The antibody Fv covered a patch of helices and adjoining loops on a bacterial DsrE family protein, a surface with a largely nonpolar centre and charged side chains around its rim.

Target sequence: MEEKQEKIVYFCTSGADNAEKASICFAMANAGMALDMDVKVALQGKAVQLAQKGFTDHVPATGGFPALKKLISDYIAQGGEIHVCKPCMEERNIADSDLIEGAQVTAGGTLNIMAAASDAQMVY

Starting Fv: VH: EVQLVQSGAEVKKPGSSVKVSCKASGYTFTGGSMHWVRQAPGQGLEWIGEISFRKGVKNYNQKFKDRATLTVDKSTSTAYMELSSLRSEDTAVYYCARQELLPFFGFQMVIWGQGTLVTVSS VL: DIQMTQSPSSVSASVGDRVTITCKASQGVDSSFAWYQQKPGKSPKLLIYAANYLASGVPSRFSDSGSGTDFTLTISSLQPEDFATYFCQQDYDTTYTFGGGTKVEIK

In silico complex, binder last:
Amino acid sequence: MEEKQEKIVYFCTSGADNAEKASICFAMANAGMALDMDVKVALQGKAVQLAQKGFTDHVPATGGFPALKKLISDYIAQGGEIHVCKPCMEERNIADSDLIEGAQVTAGGTLNIMAAASDAQMVY
Amino acid sequence: EVQLVQSGAEVKKPGSSVKVSCKASGYTFTGGSMHWVRQAPGQGLEWIGEISFRKGVKNYNQKFKDRATLTVDKSTSTAYMELSSLRSEDTAVYYCARQELLPFFGFQMVIWGQGTLVTVSS
Amino acid sequence: DIQMTQSPSSVSASVGDRVTITCKASQGVDSSFAWYQQKPGKSPKLLIYAANYLASGVPSRFSDSGSGTDFTLTISSLQPEDFATYFCQQDYDTTYTFGGGTKVEIK
């Protein structure tokens, strides 16, 4: 049987300032991976800090979700893609070398291309 | 319902390699991650590593990183664990286990294969 | 890696007894913690995940308490089918370490 894989992009825009929304973003991304979807996560704004080495070590679990560190680790372990907005990193003095393994720096236009090529987009 | 069926028992000599297969059946066998866990006779459980089924991303227990190789064949929904340079202490039952999404966004090793006994002896 | 120290290694108990098993993580794991049951000759079976959720079909006599580093599995009234080995496991990161196991035997 031909299996068409749905493409979904999750735009995470909250960091530690709203850990529950950040958690929802990655929990939904993990669910998409478990449903065999082609999942991409785009981190913008304060959410770029979630990909910074050591940052999530200090963000406690909230909203009944597992801790962000675990959510992100699970996502990466499944081969989930994390794309980090370069201008948002620069605004916060985050260097490419400060990112966790499994995260990649992405130019602004590429995020629009990702969204346009997907079947669904969710913003948190 | 997803079921994991592993290859049969093997007897191996020290220094050789073994490749254990784990075939998934069901609609979700192409997504998620497969874990490998072993249990020596009369001993506890020891995690070997994991591999994402679709993307092939691998994480290994440091103890095994130089000897274990995890692979997947997406076309047959089969995961493989190869362990090289076998020693007598590698005698164990080797399990595959698939992570599943559970209520409240739990992500746990729920579905386990029946186990494959690998005996290493001269 | 996060080390999981489980105690006791074995427990002799009678049907109806309250049994407690403890597990200590070498560092904080929040609620990213699970318990497995394994009967002789069988694959492990998930009992409890995220430190307090019962897996499907697991009787309510099983419970977990604790968070961070210290966790306790309790069987409130031991039944004949509960004689098995129990393993704790951390899933806080991608290293997935198990405790050494606790064998629950008939007294």

All structures and binding outcomes here were predicted by computer, and none was measured in an experiment. Antibody residues are marked HC (heavy chain) or LC (light chain) and numbered sequentially along each chain; unmarked residues are the target's. Each candidate was built on the running best, initially the starting Fv.

The first candidate, HC Lys55Phe, replaced a CDR-H2 lysine that lay against Gly79 and formed a salt bridge with Glu81. Predicted binding was weaker. The Fv could not be placed reliably, so the loss of that charge pair was only a possible cause.

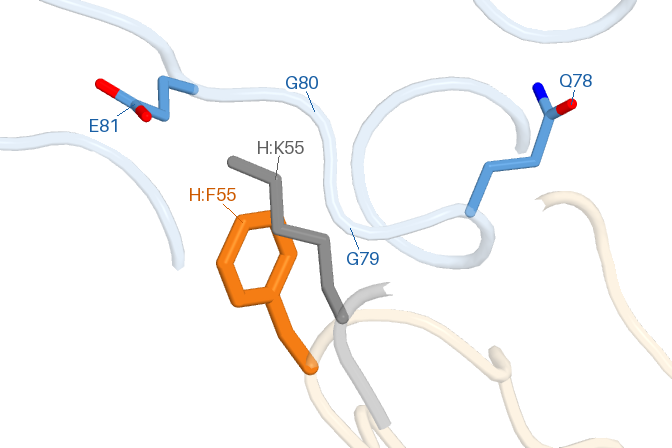
HC Lys55Phe near Gln78, Gly79 and Glu81, with the old side chain gray, the new one orange and target residues blue. These views use one predicted model apiece and draw its polar contacts as dashes; some don't hold up in repeat predictions, and the text doesn't count them.

LC Ser31Asn changed a CDR-L1 serine that had no consistent contact with the target. Predicted affinity increased greatly, and this became the running best. The asparagine hydrogen-bonded to the backbone of Phe65 and Ala67 and rested on Pro66, while LC Asp30 and LC Tyr53 gained bonds to the backbone of Ala61 and Gly64, respectively. The amide probably reached exposed loop backbone that serine was too short to engage.

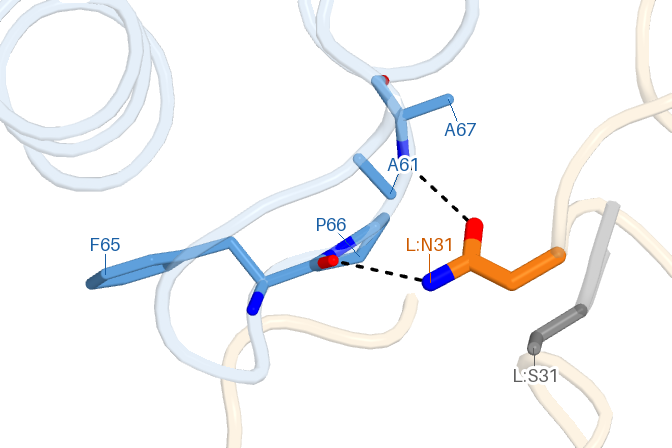
LC Ser31Asn beside Ala61, Phe65, Pro66 and Ala67.

HC Ser52Asp/Arg54Leu/Phe104Leu came together with LC Asn31Pro, at the loop-binding asparagine. HC Ser52 had touched Gln78, HC Arg54 had bonded to Gln5 and Asp36, and HC Phe104 had grazed Gly64 to Pro66. The candidate came out far behind in the prediction, with no dependable pose. Proline and leucine could not supply the former polar bonds, although no single mutation could be blamed.

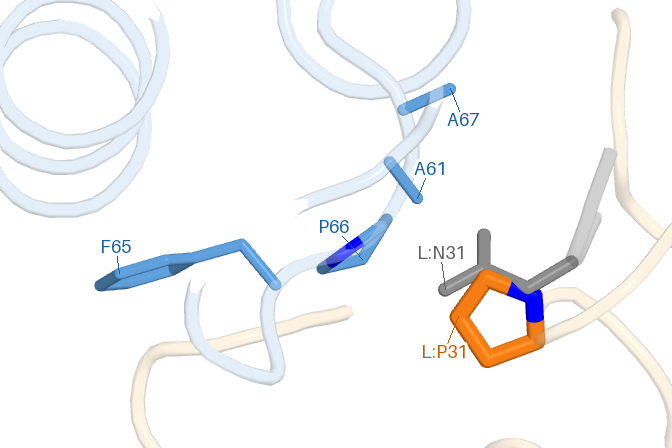
LC Asn31Pro beside Ala61, Phe65, Pro66 and Ala67.

In CDR-L3, LC Asp91Asn neutralized the salt-bridge partner of Lys70. Predicted affinity decreased. The new residue still touched Lys70 and bonded to it through its backbone, but CDR-L1 lost contacts with Ala61 and Pro66. The charge pair may have steadied the light chain in this design.

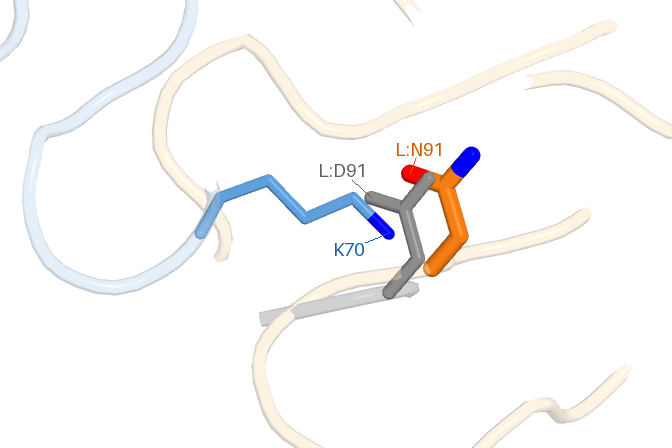
LC Asp91Asn next to Lys70.

HC Phe105Tyr added a hydroxyl to a CDR-H3 ring nestled against Ala27, Met28 and Phe65. This candidate was expected to be a weaker binder. The tyrosine left Met28 and Phe65 for Pro66 and Leu71 and hydrogen-bonded to Asn30 and Asp74, while LC Asp30 lost its hold on the loop. Satisfying the hydroxyl apparently cost more in packing than the new bonds returned.

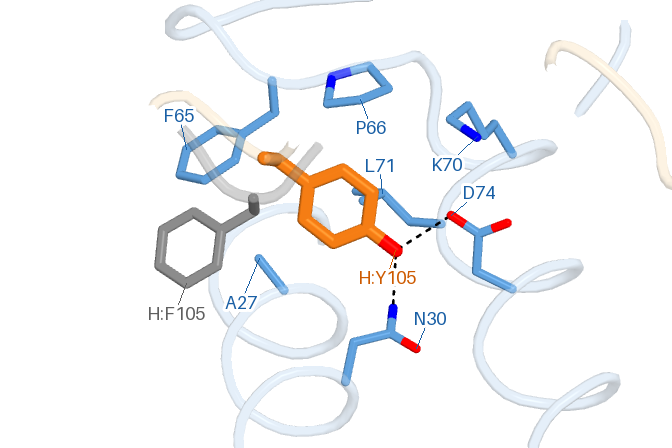
HC Phe105Tyr among Ala27, Asn30, Phe65, Leu71 and Asp74.

The next candidate combined HC Val57Met/Phe105Tyr with LC Ser32Leu/Tyr92Leu. Besides that same ring, it altered HC Val57 on Ala77, LC Tyr92 on Lys69, and LC Ser32, which brushed Ala67 and Lys70. Predicted binding was much weaker, and no clear binding arrangement emerged. HC Tyr105 had been unfavorable alone, but the share of the other mutations was unknown.

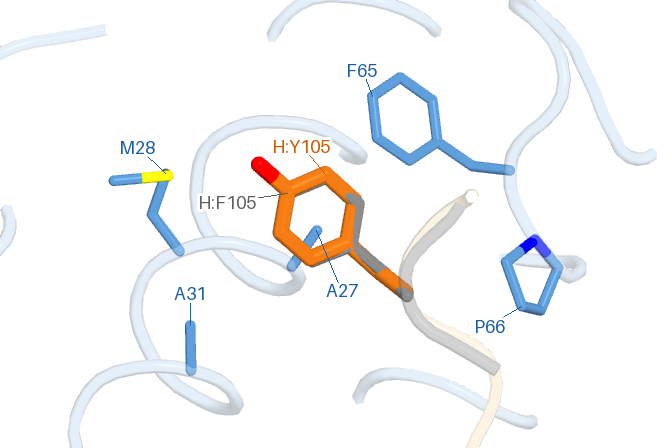
HC Phe105Tyr among Ala27, Met28, Ala31, Phe65 and Pro66.

LC Asn31Leu exchanged the amide bonded to Phe65 and Ala67 for a nonpolar group of similar size. Predicted affinity decreased sharply. Leucine found no lasting contact, and LC Asp30 lost its bond to Ala61, suggesting that this site depended on hydrogen bonding more than on bulk.

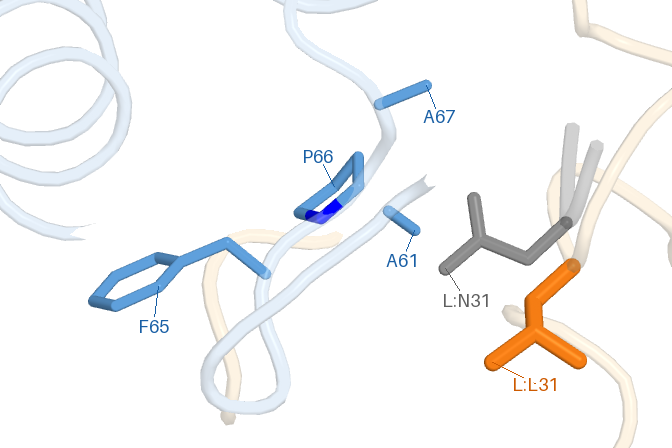
LC Asn31Leu beside Ala61, Phe65, Pro66 and Ala67.

Next door, LC Asp30Phe replaced an aspartate that touched Pro60, Ala61 and Ala67 and bonded to the Ala61 backbone. Predicted binding was about the same, and the mutation was not kept. The ring lay across His58, Val59, Pro60 and Ala67, plausibly trading a hydrogen bond for packing of similar worth.

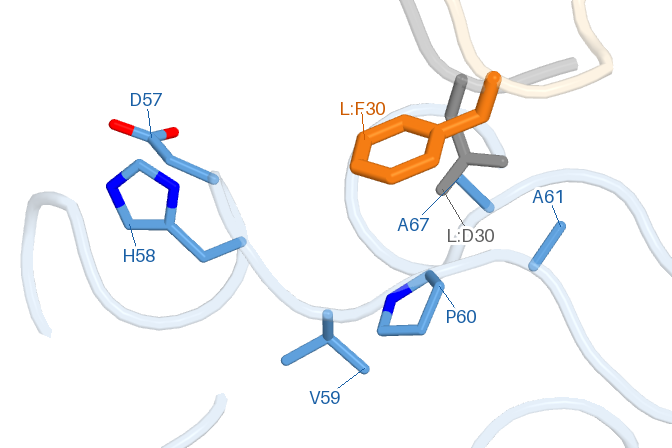
LC Asp30Phe near His58, Val59, Pro60, Ala61 and Ala67.

HC Phe104Gly removed a CDR-H3 ring that only skimmed Gly64, Phe65 and Pro66. It came out ahead in the prediction and was carried forward. Glycine made equally little contact; elsewhere, HC Phe107 reached Asn30 and HC Lys55 lost its salt bridge to Glu81. These contacts did not clearly explain the gain, though glycine may have let CDR-H3 settle with less strain.

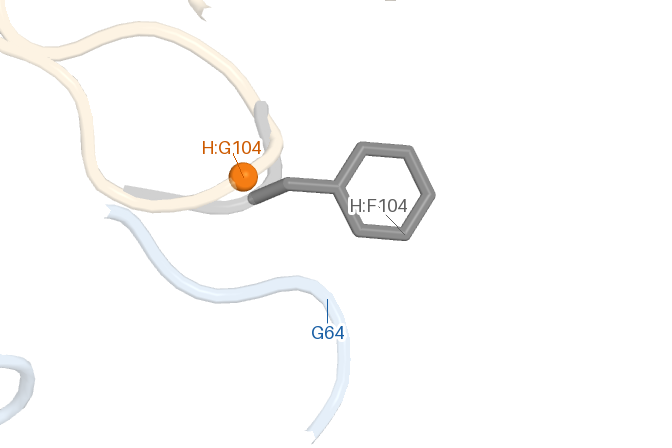
HC Phe104Gly next to Gly64.

In CDR-H1, HC Ser33Asn lengthened a side chain that hydrogen-bonded to Gln78. Predicted binding was stronger, making this the running best. Asparagine kept that bond, leaned on Gln78 and also bonded to the Ala77 backbone, probably using a carbonyl left available at the end of the helix.

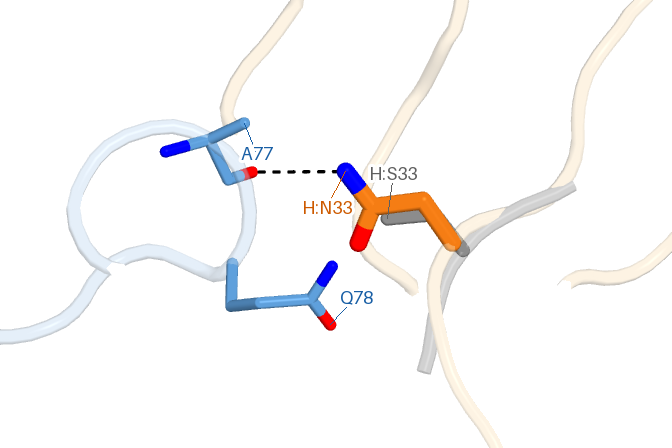
HC Ser33Asn beside Ala77 and Gln78.

HC Gly31Arg/Ser52Arg/Val57Ile was paired with LC Tyr53Met. HC Gly31 had shared a backbone hydrogen bond with Ala34, HC Ser52 had touched Gln78, HC Val57 had met Ala77 and Gly79, and LC Tyr53 had just reached Gly64. The result was expected to be a far weaker binder. Its position on the target was uncertain; the long arginines may have crowded the interface, but neither was tested alone.

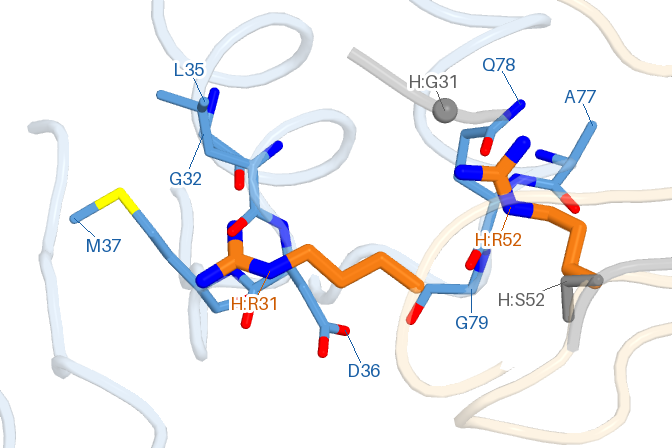
HC Gly31Arg/Ser52Arg overlaid on the earlier design's pose, near Leu35, Asp36, Ala77 and Gln78.

HC Gly106Phe put a ring on a CDR-H3 position that had only faint contact with Pro66. Predicted affinity increased, and the mutation was retained. The phenylalanine sat on Phe65 and Pro66, HC Phe105 picked up Met28 and Ala31, and LC Tyr96 gained a hydrogen bond to Lys70. Covering the nonpolar face of the target loop was the likely benefit.

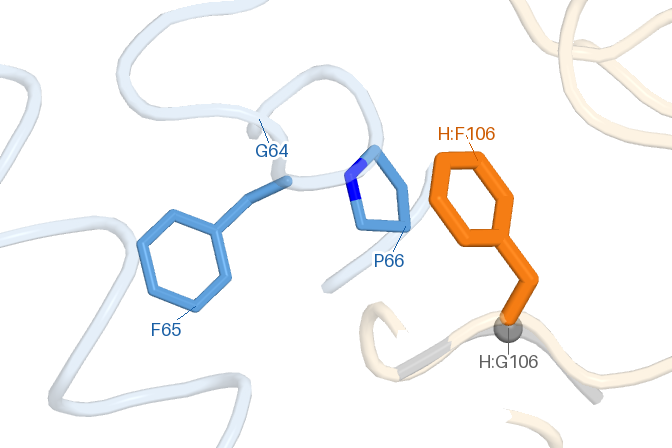
HC Gly106Phe beside Gly64, Phe65 and Pro66.

HC Asn33His replaced the amide that bonded to the Ala77 backbone and pressed against Gln78. This candidate came out behind in the prediction. Histidine preserved the bond but rested on Ala77 instead, and HC Val57 slipped off Gly79. The stiffer, larger ring perhaps fitted the helix end less well.

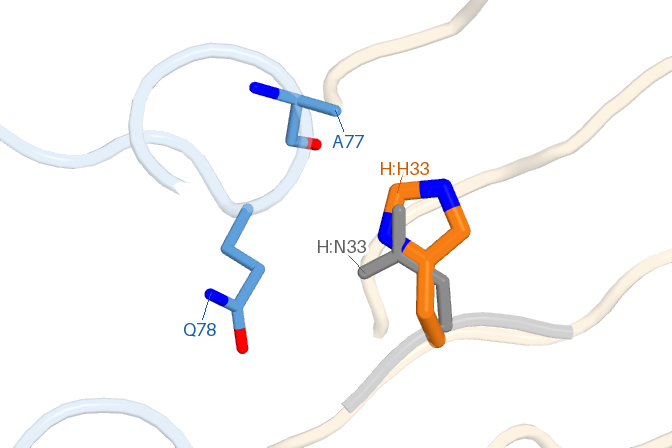
HC Asn33His beside Ala77 and Gln78.

Another candidate joined HC Gly31Thr/Ser52Asn/Lys55Phe to LC Asp30Tyr. By then HC Gly31 only grazed Met33, Ala34 and Asp36, HC Ser52 and HC Lys55 touched Gln78 and Gly79 respectively, and LC Asp30 held Ala61 and Ala67. Predicted binding was stronger, and all four mutations entered the running best. HC Thr31 met Asp36, HC Asn52 bonded to the Gln78 backbone, HC Phe55 stayed on Gly79, and LC Tyr30 covered Pro60, Ala61 and Ala67. HC Arg54 also gained a bond to the Met37 backbone. No one mutation could be credited. HC Lys55Phe, unfavorable earlier, may have been tolerated because the Glu81 salt bridge had already gone.

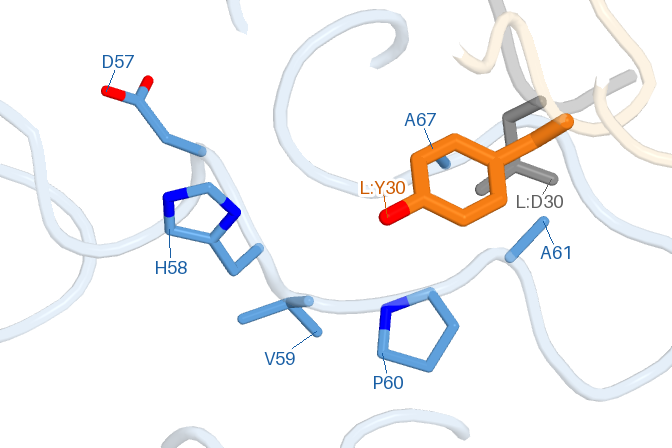
LC Asp30Tyr near Pro60, Ala61 and Ala67.

HC Phe55His made the ring lying on Gly79 smaller and more polar. Predicted affinity was essentially unchanged, so phenylalanine stayed. Histidine touched Gly79 as well, suggesting that either ring could serve at this edge.

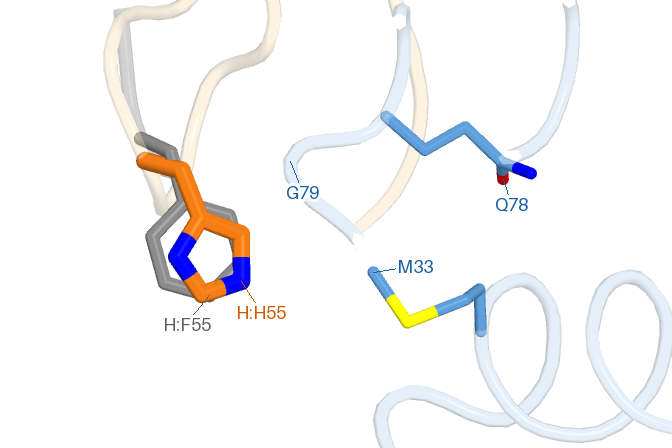
HC Phe55His near Met33, Gln78 and Gly79.

LC Asp91Asn was then tried in the newer background, where the aspartate held Lys70 by a salt bridge, packing and a backbone hydrogen bond. It came out about level in the prediction and was not adopted. Only the backbone bond remained, while LC Tyr92 gained contact with Lys70. That contact and the bond from LC Tyr96 may have made the charge less important than before.

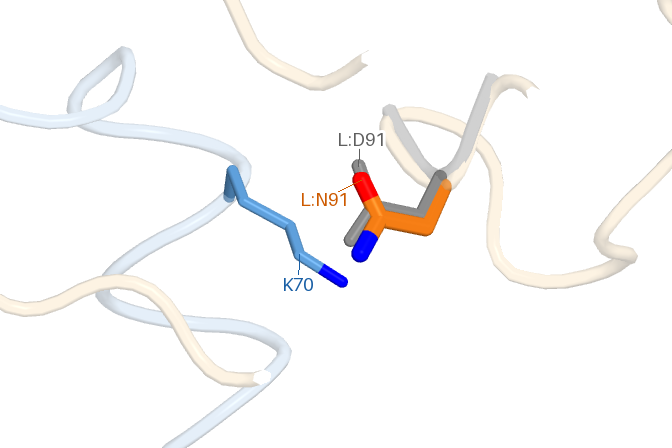
LC Asp91Asn next to Lys70.

The best design overall carried HC Gly31Thr/Ser33Asn/Ser52Asn/Lys55Phe/Phe104Gly/Gly106Phe and LC Asp30Tyr/Ser31Asn. Its interface was modelled with confidence, and it was expected to be a far stronger binder than the starting Fv.

Final Fv: VH: EVQLVQSGAEVKKPGSSVKVSCKASGYTFTTGNMHWVRQAPGQGLEWIGEINFRFGVKNYNQKFKDRATLTVDKSTSTAYMELSSLRSEDTAVYYCARQELLPGFFFQMVIWGQGTLVTVSS VL: DIQMTQSPSSVSASVGDRVTITCKASQGVYNSFAWYQQKPGKSPKLLIYAANYLASGVPSRFSDSGSGTDFTLTISSLQPEDFATYFCQQDYDTTYTFGGGTKVEIK

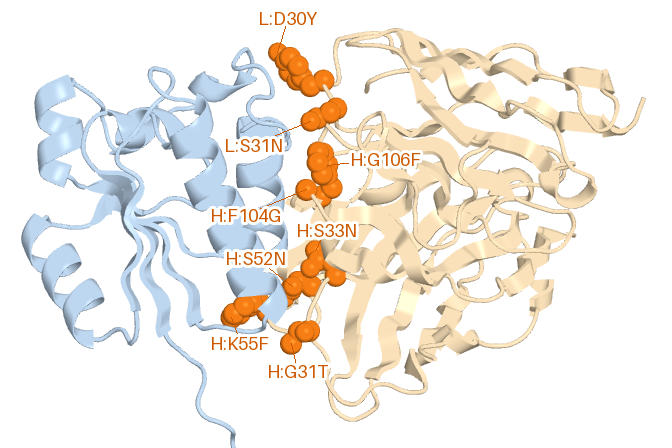
The whole final complex, with the target pale blue, the Fv pale orange and side chains that differ from the start as orange spheres.

Against this target, the predictions favored a nonpolar CDR-H3 core: HC Leu101, HC Phe105 and HC Phe107 against the helices and HC Phe106 on Phe65 and Pro66, with glycine at HC 104. Around it they favored short amides that could bond to exposed target backbone, above all LC Asn31 at the Phe65 loop, and also HC Asn33 at Ala77. At the rim, the preferred design paired HC Arg54 with Asp36 and LC Asp91 with Lys70, although the value of the latter charge depended on its surroundings. LC 30 and, in the later background, HC 55 accepted more than one kind of side chain. The predictions disfavored a nonpolar residue at LC 31, a hydroxyl on HC Phe105 and histidine at HC 33, along with the combinations that put a charge at HC 52, though that effect was never isolated.